The target is an RNase A-like domain-containing protein from Mycobacteriaceae.

Target sequence: MERHVGQTLEDLSARLETTRLPAASSFDTIDEAAAAVSTTLQRNSQVIDEWLANGAVRYLELDAPFNGGAVLERGSAQAVAGTGARVVLKGDGNGGWLVLTGFPTP

Starting minibinder sequence: DREDRQIQAFAETLEAAAEEDDDDALDAVEYFAERMESKKLYESMIDIIEDVYKNGEISKKTAKKAIKIVKYYMNQ

Predicted structure:
Amino acid sequence: MERHVGQTLEDLSARLETTRLPAASSFDTIDEAAAAVSTTLQRNSQVIDEWLANGAVRYLELDAPFNGGAVLERGSAQAVAGTGARVVLKGDGNGGWLVLTGFPTP
Amino acid sequence: DREDRQIQAFAETLEAAAEEDDDDALDAVEYFAERMESKKLYESMIDIIEDVYKNGEISKKTAKKAIKIVKYYMNQ
Repeated sequence: MERHVGQTLEDLSARLETTRLPAASSFDTIDEAAAAVSTTLQRNSQVIDEWLANGAVRYLELDAPFNGGAVLERGSAQAVAGTGARVVLKGDGNGGWLVLTGFPTP
Repeated sequence: DREDRQIQAFAETLEAAAEEDDDDALDAVEYFAERMESKKLYESMIDIIEDVYKNGEISKKTAKKAIKIVKYYMNQ
């Protein structure tokens, strides 16, 4: 999570230069990231509960509306604010989960 | 678009899993390969695996295994 917080345009550009990703993105602050993750978890609580009931196997991908952060799309000269957030959970092996990664989406 | 979000999610998950160990990285590759629905997306996965290897985040052995996994699902 922390490597997806506070990245500058230079940082996001470097990410696109060293990969073939279509976009790179970052939340602006740790507080923004925490709020986006919290909202995503709250909006997807039934899906999370069902995944936990099935043993929290592997990963769970979640989406929620979110306005903020910075998204740099390949080919663009400047980043734009995201309009969504994506969060990936991982099972912790004990019937719970942890947040593996999260980022704003266009 | 939806496909761009899928590839970004794959890349971010792979890098995070690889920080734990190479077995987690391979598990992430298999999870996403099971869920990709086009040859173009599988080819993008291979590109990302190569990028992550070249950036030093997974070993050559793990990258080869990961690509083999993707090719298995791509040819189903």

All structures and outcomes here come from a structure prediction model rather than measurement, so real binding may differ.

Gain, loss or no change from I7->L in the binder? Essentially no change is predicted. In the binder's first helix, I7 only grazes target L21 and P22, while leucine rests against P22. The two side chains are alike in size and hydrophobicity, which probably explains the tie. The starting design remains the baseline, the best so far and the one on which each step builds.

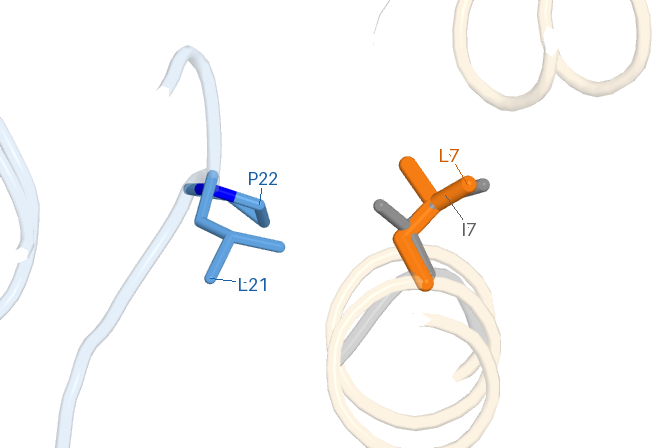
I7->L beside target L21 and P22, with the old side chain in gray, the new one in orange and target residues in blue. Each close-up shows one of several predicted models, with close polar atoms joined by dashes; the text goes by what most predictions agree on, which may be fewer bonds.

Does Q8->W strengthen or weaken the complex with the target? It weakens it, according to the model. Q8, in the first helix, hydrogen bonds to target S25 and lies against F103. Tryptophan spreads across target P22, A23, S25, F103, T105 and P106, and its hydrogen bond goes to the A23 backbone instead. However, binder R5, A9 and E12 each lose packing, so the large ring may gain its contacts at its neighbors' expense. Q8 stays.

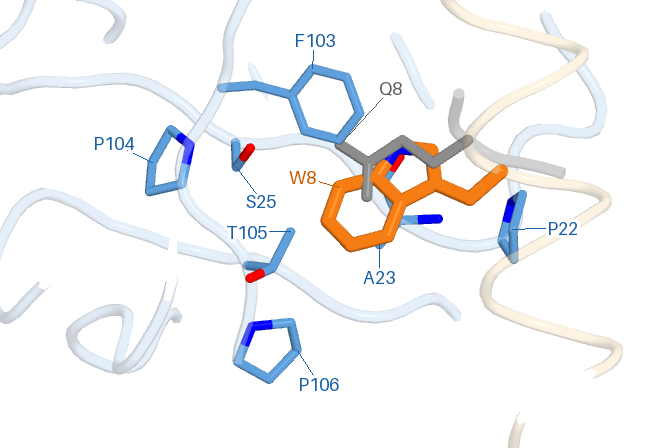
Q8->W with target P22, A23, S25, F103, T105 and P106.

Is the E57->L variant an improvement over the baseline for binding the target? Yes, it is a predicted improvement. Neither glutamate nor leucine at this loop position keeps a steady contact with the target, so the contacts offer no direct explanation. Farther away, binder Q8 exchanges its hydrogen bond to target S25 for one to the A23 backbone and settles against P22 and A23. The effect may be indirect, through the binder's shape or seating. This variant becomes the baseline.

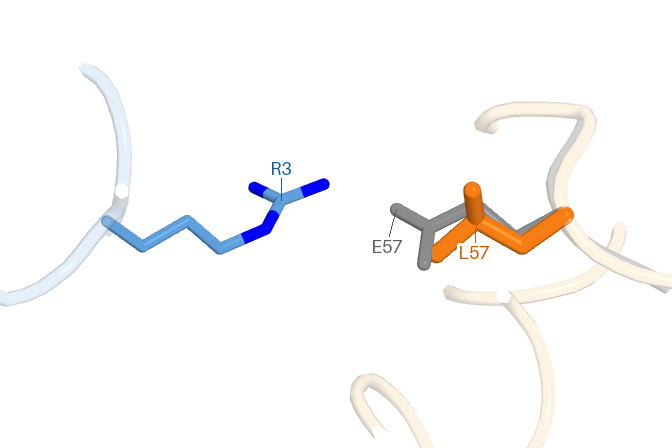
E57->L shown with target R3.

Gain, loss or no change from A9->T? The model sees no real change. In this baseline, A9 of the first helix sits against target R86. Threonine keeps that contact, adds a hydrogen bond to R86 through its hydroxyl and reaches target E61. A small polar side chain seems to fit between these charged residues without adding much, and the mutation is not kept.

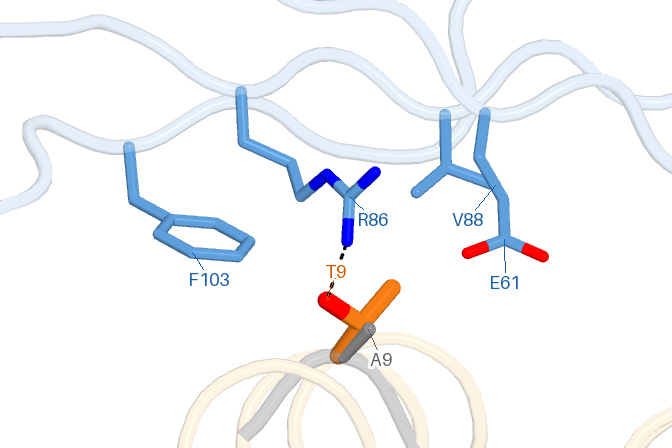
A9->T among target E61, R86, V88 and F103.

Does A9->E + D27->K strengthen or weaken the complex? It greatly weakens the modelled complex. E9 turns alanine's simple contact with target R86 into a salt bridge, but also brings negative charge close to target E61. In the second helix, D27 had a salt bridge and a backbone hydrogen bond with target R58, whereas lysine merely brushes Y59. Either mutation could be responsible, since both put a charge in a region where the target carries the same one. Both are dropped.

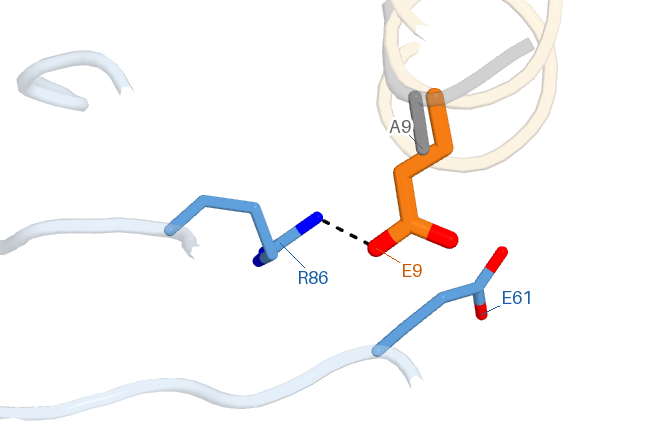
A9->E with target E61 and R86.

Is R35->F + I48->V an improvement over the baseline? No, the prediction makes it a step backward. R35, in the second helix, lies near the like charge of target R58, and I48, in the third, lightly touches target T19 and R20. Neither replacement holds a steady contact. Any relief from repulsion may be outweighed elsewhere, as binder Q8 loses packing and D27 loses its salt bridge to target R58. The two effects cannot be separated, and the baseline stands.

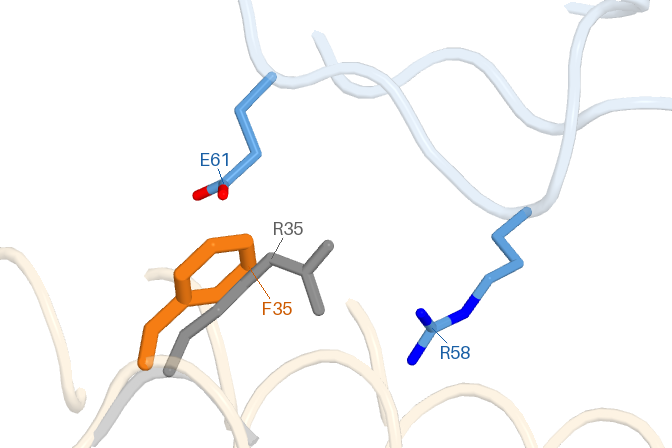
R35->F shown with target R58 and E61.

Gain, loss or no change from A17->S? No appreciable change is expected. Alanine and serine at this first-helix position both just skim target Y59 and L100. Binder D24, D27 and A28 lose contacts around target R58 and Y59, while binder I48 picks up packing on target R20 and L21. These shifts may offset each other, and serine is probably small enough to fit. A17 is retained.

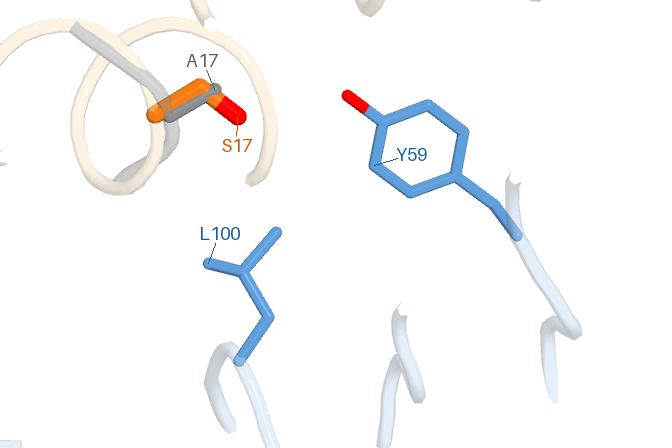
A17->S near target Y59 and L100.

Does E30->K + D51->F strengthen or weaken the complex? It weakens it sharply in the prediction. Position 30, in the second helix, hardly reaches target R58 with either charge. D51, in the third helix, lies against target T19, hydrogen bonds to the R20 backbone and forms a salt bridge with R20. Phenylalanine only leans on R20, and binder D47 and E50 also lose polar links to that arginine. Disruption of this acidic cluster is a plausible cause, although K30 may contribute. Neither mutation is kept.

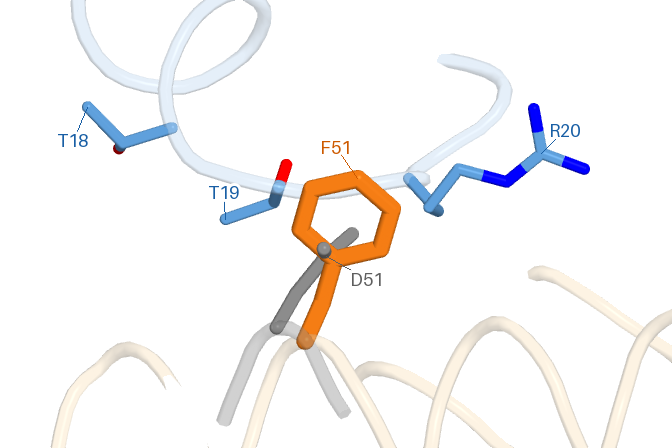
D51->F with target T18, T19 and R20.

Is the Y31->V variant an improvement over the baseline? No, its predicted binding is much worse. Y31, in the second helix, lies on target R58 and Y59 and hydrogen bonds to E61. Valine still touches R58 and Y59 but no longer reaches E61, and binder D27 loses its salt bridge to target R58. A short, branched side chain probably covers too little of this surface. Tyrosine stays.

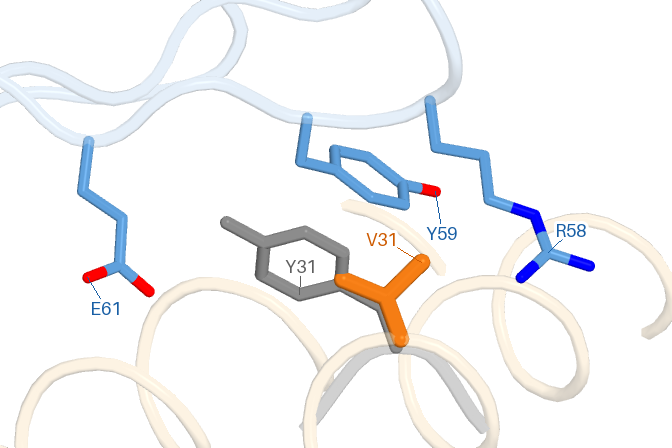
Y31->V against target R58, Y59 and E61.

Gain, loss or no change from R5->N + I7->F? A large loss is predicted. R5, in the first helix, forms a salt bridge with target D63 while sitting near the like charge of R86, and asparagine makes no lasting contact. F7 touches target P22 as isoleucine does in this baseline, but binder D4 loses P22 and Q8 loses target F103. The ring may unsettle this end of the helix, though its effect cannot be told apart from that of N5. The pair is discarded.

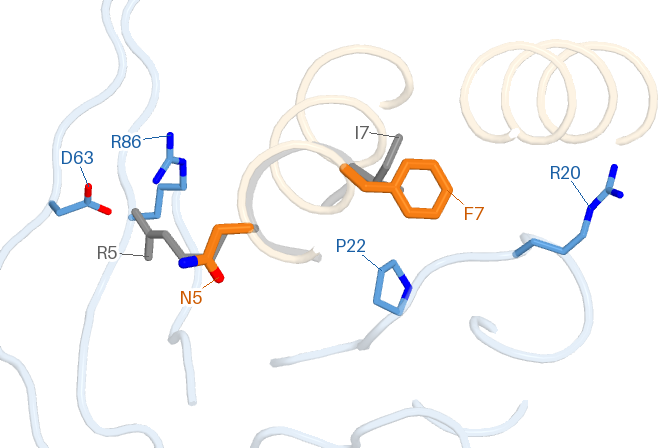
R5->N + I7->F with target R20, P22, D63 and R86.

Does Y31->W strengthen or weaken the complex? It does neither, by the model's estimate. Tryptophan gives up tyrosine's hydrogen bond to target E61 but lies across R58, Y59 and E61. Taken with the valine result, this suggests that a broad aromatic side chain matters more here than that particular hydrogen bond. The baseline keeps Y31.

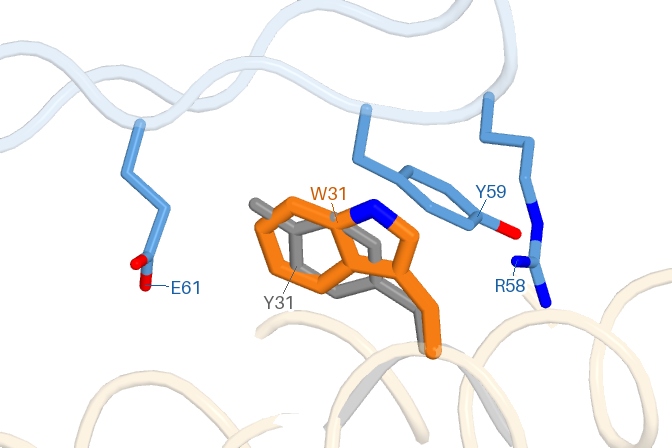
Y31->W against target R58, Y59 and E61.

Is E19->I + D47->F an improvement over the baseline? No, it is a computed setback. E19, in the first helix, has a salt bridge with target R3, which isoleucine replaces with no steady contact. D47, in the third helix, holds target R20 through packing, a salt bridge and a backbone hydrogen bond, and phenylalanine preserves only the packing. Each mutation removes an acid facing an arginine, so either could account for the loss. Both acids remain.

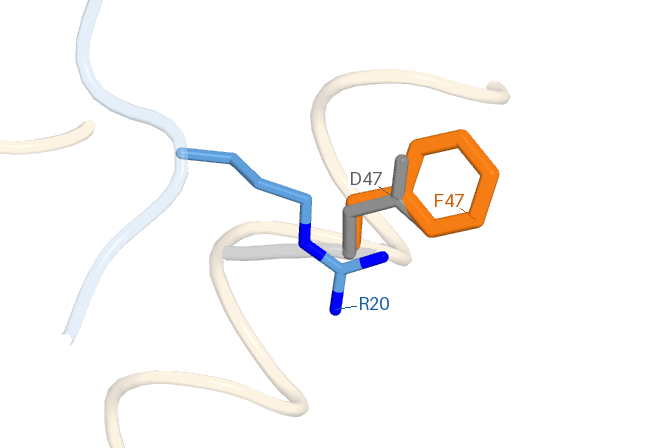
D47->F beside target R20.

Gain, loss or no change from D27->F? The model predicts a heavy loss. Phenylalanine lies against target R58 and Y59 in place of aspartate's salt bridge and backbone hydrogen bond with R58. Binder D24 also loses its backbone hydrogen bond to target Y59. A bulky, nonpolar ring appears poorly suited to this charged part of the interface, and D27 stays.

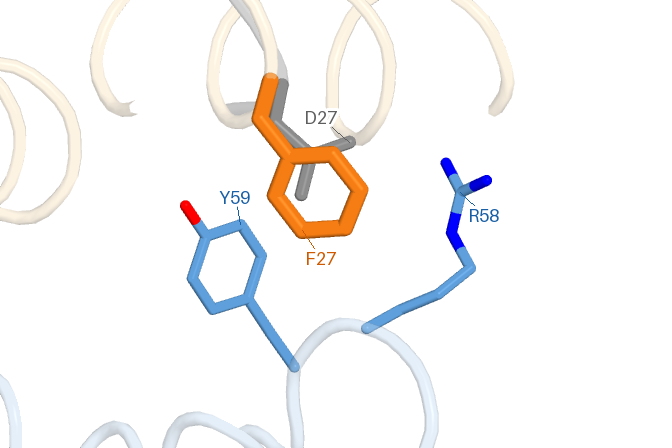
D27->F with target R58 and Y59.

Does A17->W strengthen or weaken the complex? It is expected to weaken it. Where alanine scarcely meets the target, tryptophan hydrogen bonds to Y59 and presses on K90 and L100. Meanwhile, binder D24 loses its salt bridge to target K90, and binder A16 loses contact with target T101. Since serine is tolerated, the likely trouble is bulk that displaces useful interactions. The mutation is left behind.

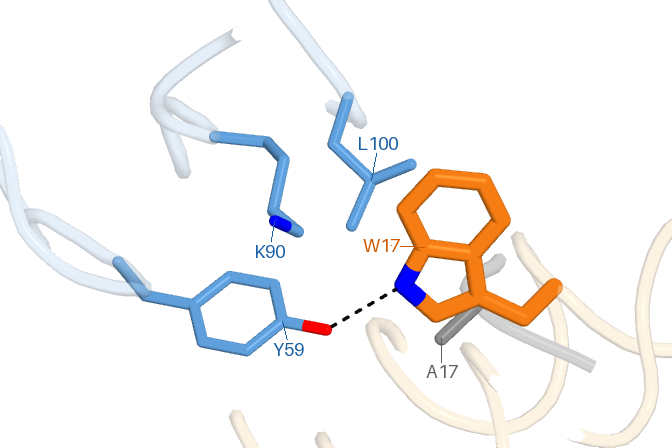
A17->W among target Y59, K90 and L100.

Is the D47->E variant an improvement over the baseline? No, it is on par in the prediction. Glutamate keeps the packing and backbone hydrogen bond with target R20, although the salt bridge disappears. That bridge therefore seems dispensable as long as the other contacts and a nearby negative charge remain. The baseline continues with D47.

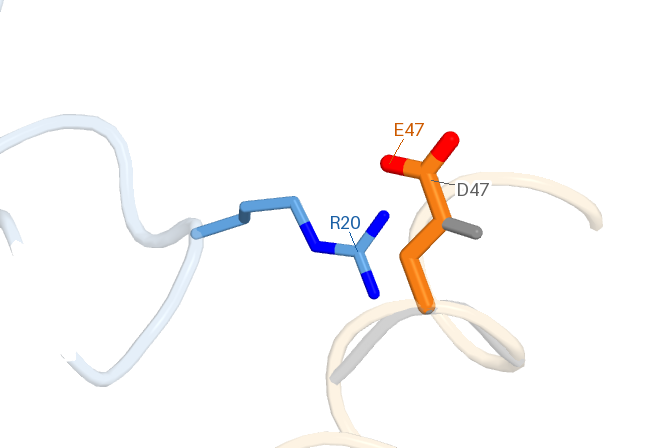
D47->E beside target R20.

Gain, loss or no change from A16->H + E30->L? The computed result is a large loss. A16, in the first helix, nestles against target L100 and T101, and histidine adds contact with R3 and a hydrogen bond to T101. L30 lies on target R58, which glutamate hardly touched. Despite these additions, binder D27 loses its salt bridge to target R58, and D47 its backbone hydrogen bond to target R20. Crowding at 16 or the lost acid at 30 could be at fault, and neither mutation is carried forward.

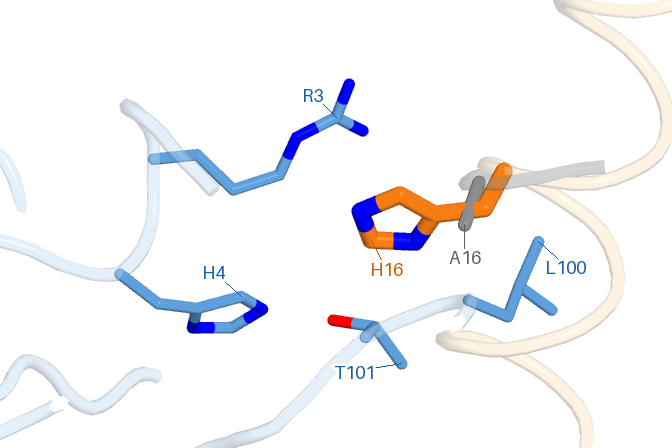
A16->H with target R3, H4, L100 and T101.

Does R5->E + L57->E strengthen or weaken the complex? The model says it weakens it. E5 gives up arginine's salt bridge to target D63 and finds no steady partner. The restored E57 forms a salt bridge with target R3, where leucine had no lasting contact. Undoing the earlier gain at 57 may be enough to explain the decline, so this step says little about E5 alone. The baseline keeps R5 and L57.

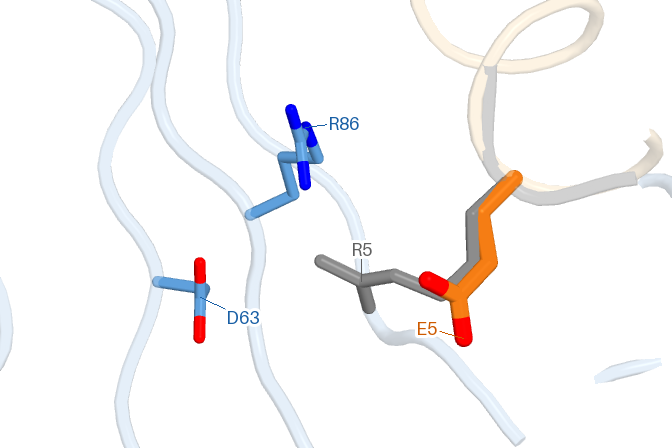
R5->E shown with target D63 and R86.

Is the D27->E variant an improvement over the baseline? No, the two are predicted to be about equal. Glutamate rests on target Y59 and loses aspartate's salt bridge and backbone hydrogen bond with R58. Losing those bonds is therefore unlikely to be the whole reason phenylalanine fares badly. A negative charge near R58 may be what counts, which also fits the lysine variant. D27 is retained.

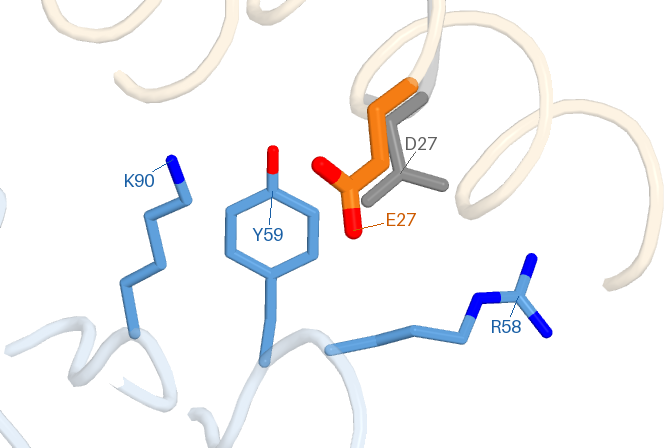
D27->E with target R58, Y59 and K90.

Gain, loss or no change from R5->V + E20->L? A gain is predicted. Valine gives up the salt bridge to target D63, removes the positive charge near R86 and sits against T105. Also in the first helix, L20 lies against target K90, where glutamate had no steady contact. Binder D1 now pairs with target R86, Q8 returns to S25, and A9 regains F103. Modest hydrophobic contacts and reduced repulsion may both help, but neither mutation can take sole credit. This variant becomes the baseline.

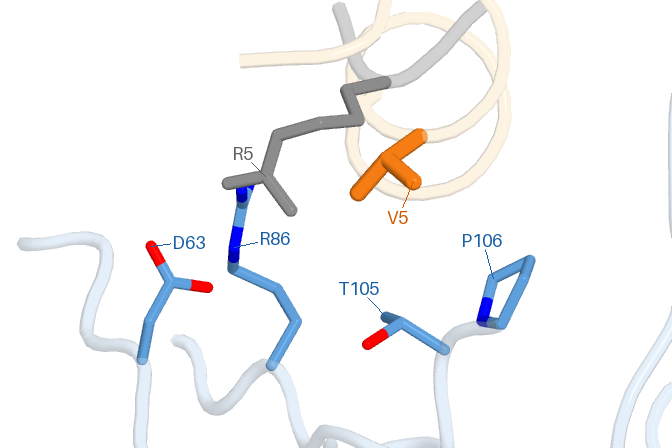
R5->V with target D63, R86, T105 and P106.

The best design overall carries R5->V + E20->L + E57->L. Its predicted binding is far better than that of the starting design, and the model is confident in its interface.

Final sequence: DREDVQIQAFAETLEAAAELDDDDALDAVEYFAERMESKKLYESMIDIIEDVYKNGLISKKTAKKAIKIVKYYMNQ

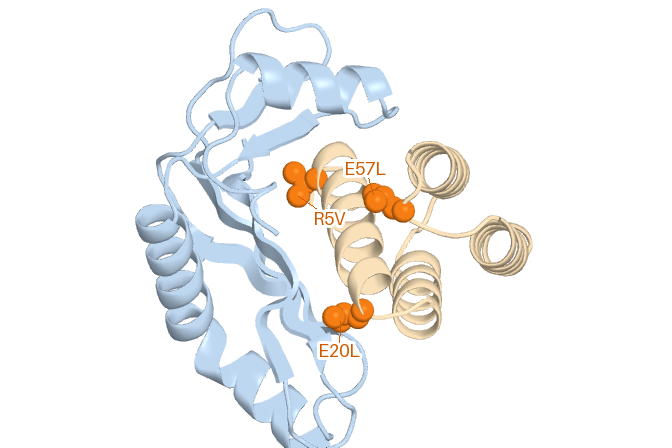
The whole final complex, with the target in pale blue, the binder in pale orange and side chains that differ from the start as orange spheres.

For this target, the predictions favor acidic side chains facing its basic residues. Binder D47, E50 and D51 surround target R20, while E12, E15 and E19 between them engage target R15 and R3. Binder D1 pairs with target R86, D24 with K90, and E34 with R58. Position 27 accepts either aspartate or glutamate, as does 47, even without a direct salt bridge.

They also favor packing of the right size. Binder position 31 does best with a large aromatic, tyrosine or tryptophan, over target Y59 and E61. Q8 suits target S25 and F103, and small residues at binder positions 9, 16 and 17 fit the surface around target F103, L100 and Y59. Binder I7, A11 and I48 cover target L21 and P22. V5 and L20 are favored as a pair, against target T105 and K90, and L57 is favored without any steady target contact.

The predictions argue against tryptophan at 8 or 17, valine at 31 and phenylalanine at 27. Less certainly, because those mutations come in pairs, they discourage lysine near target R58 and phenylalanine in place of the acids around target R20. Extra contacts alone are a poor guide here, since bulky side chains that add them often cost the binder contacts it already has.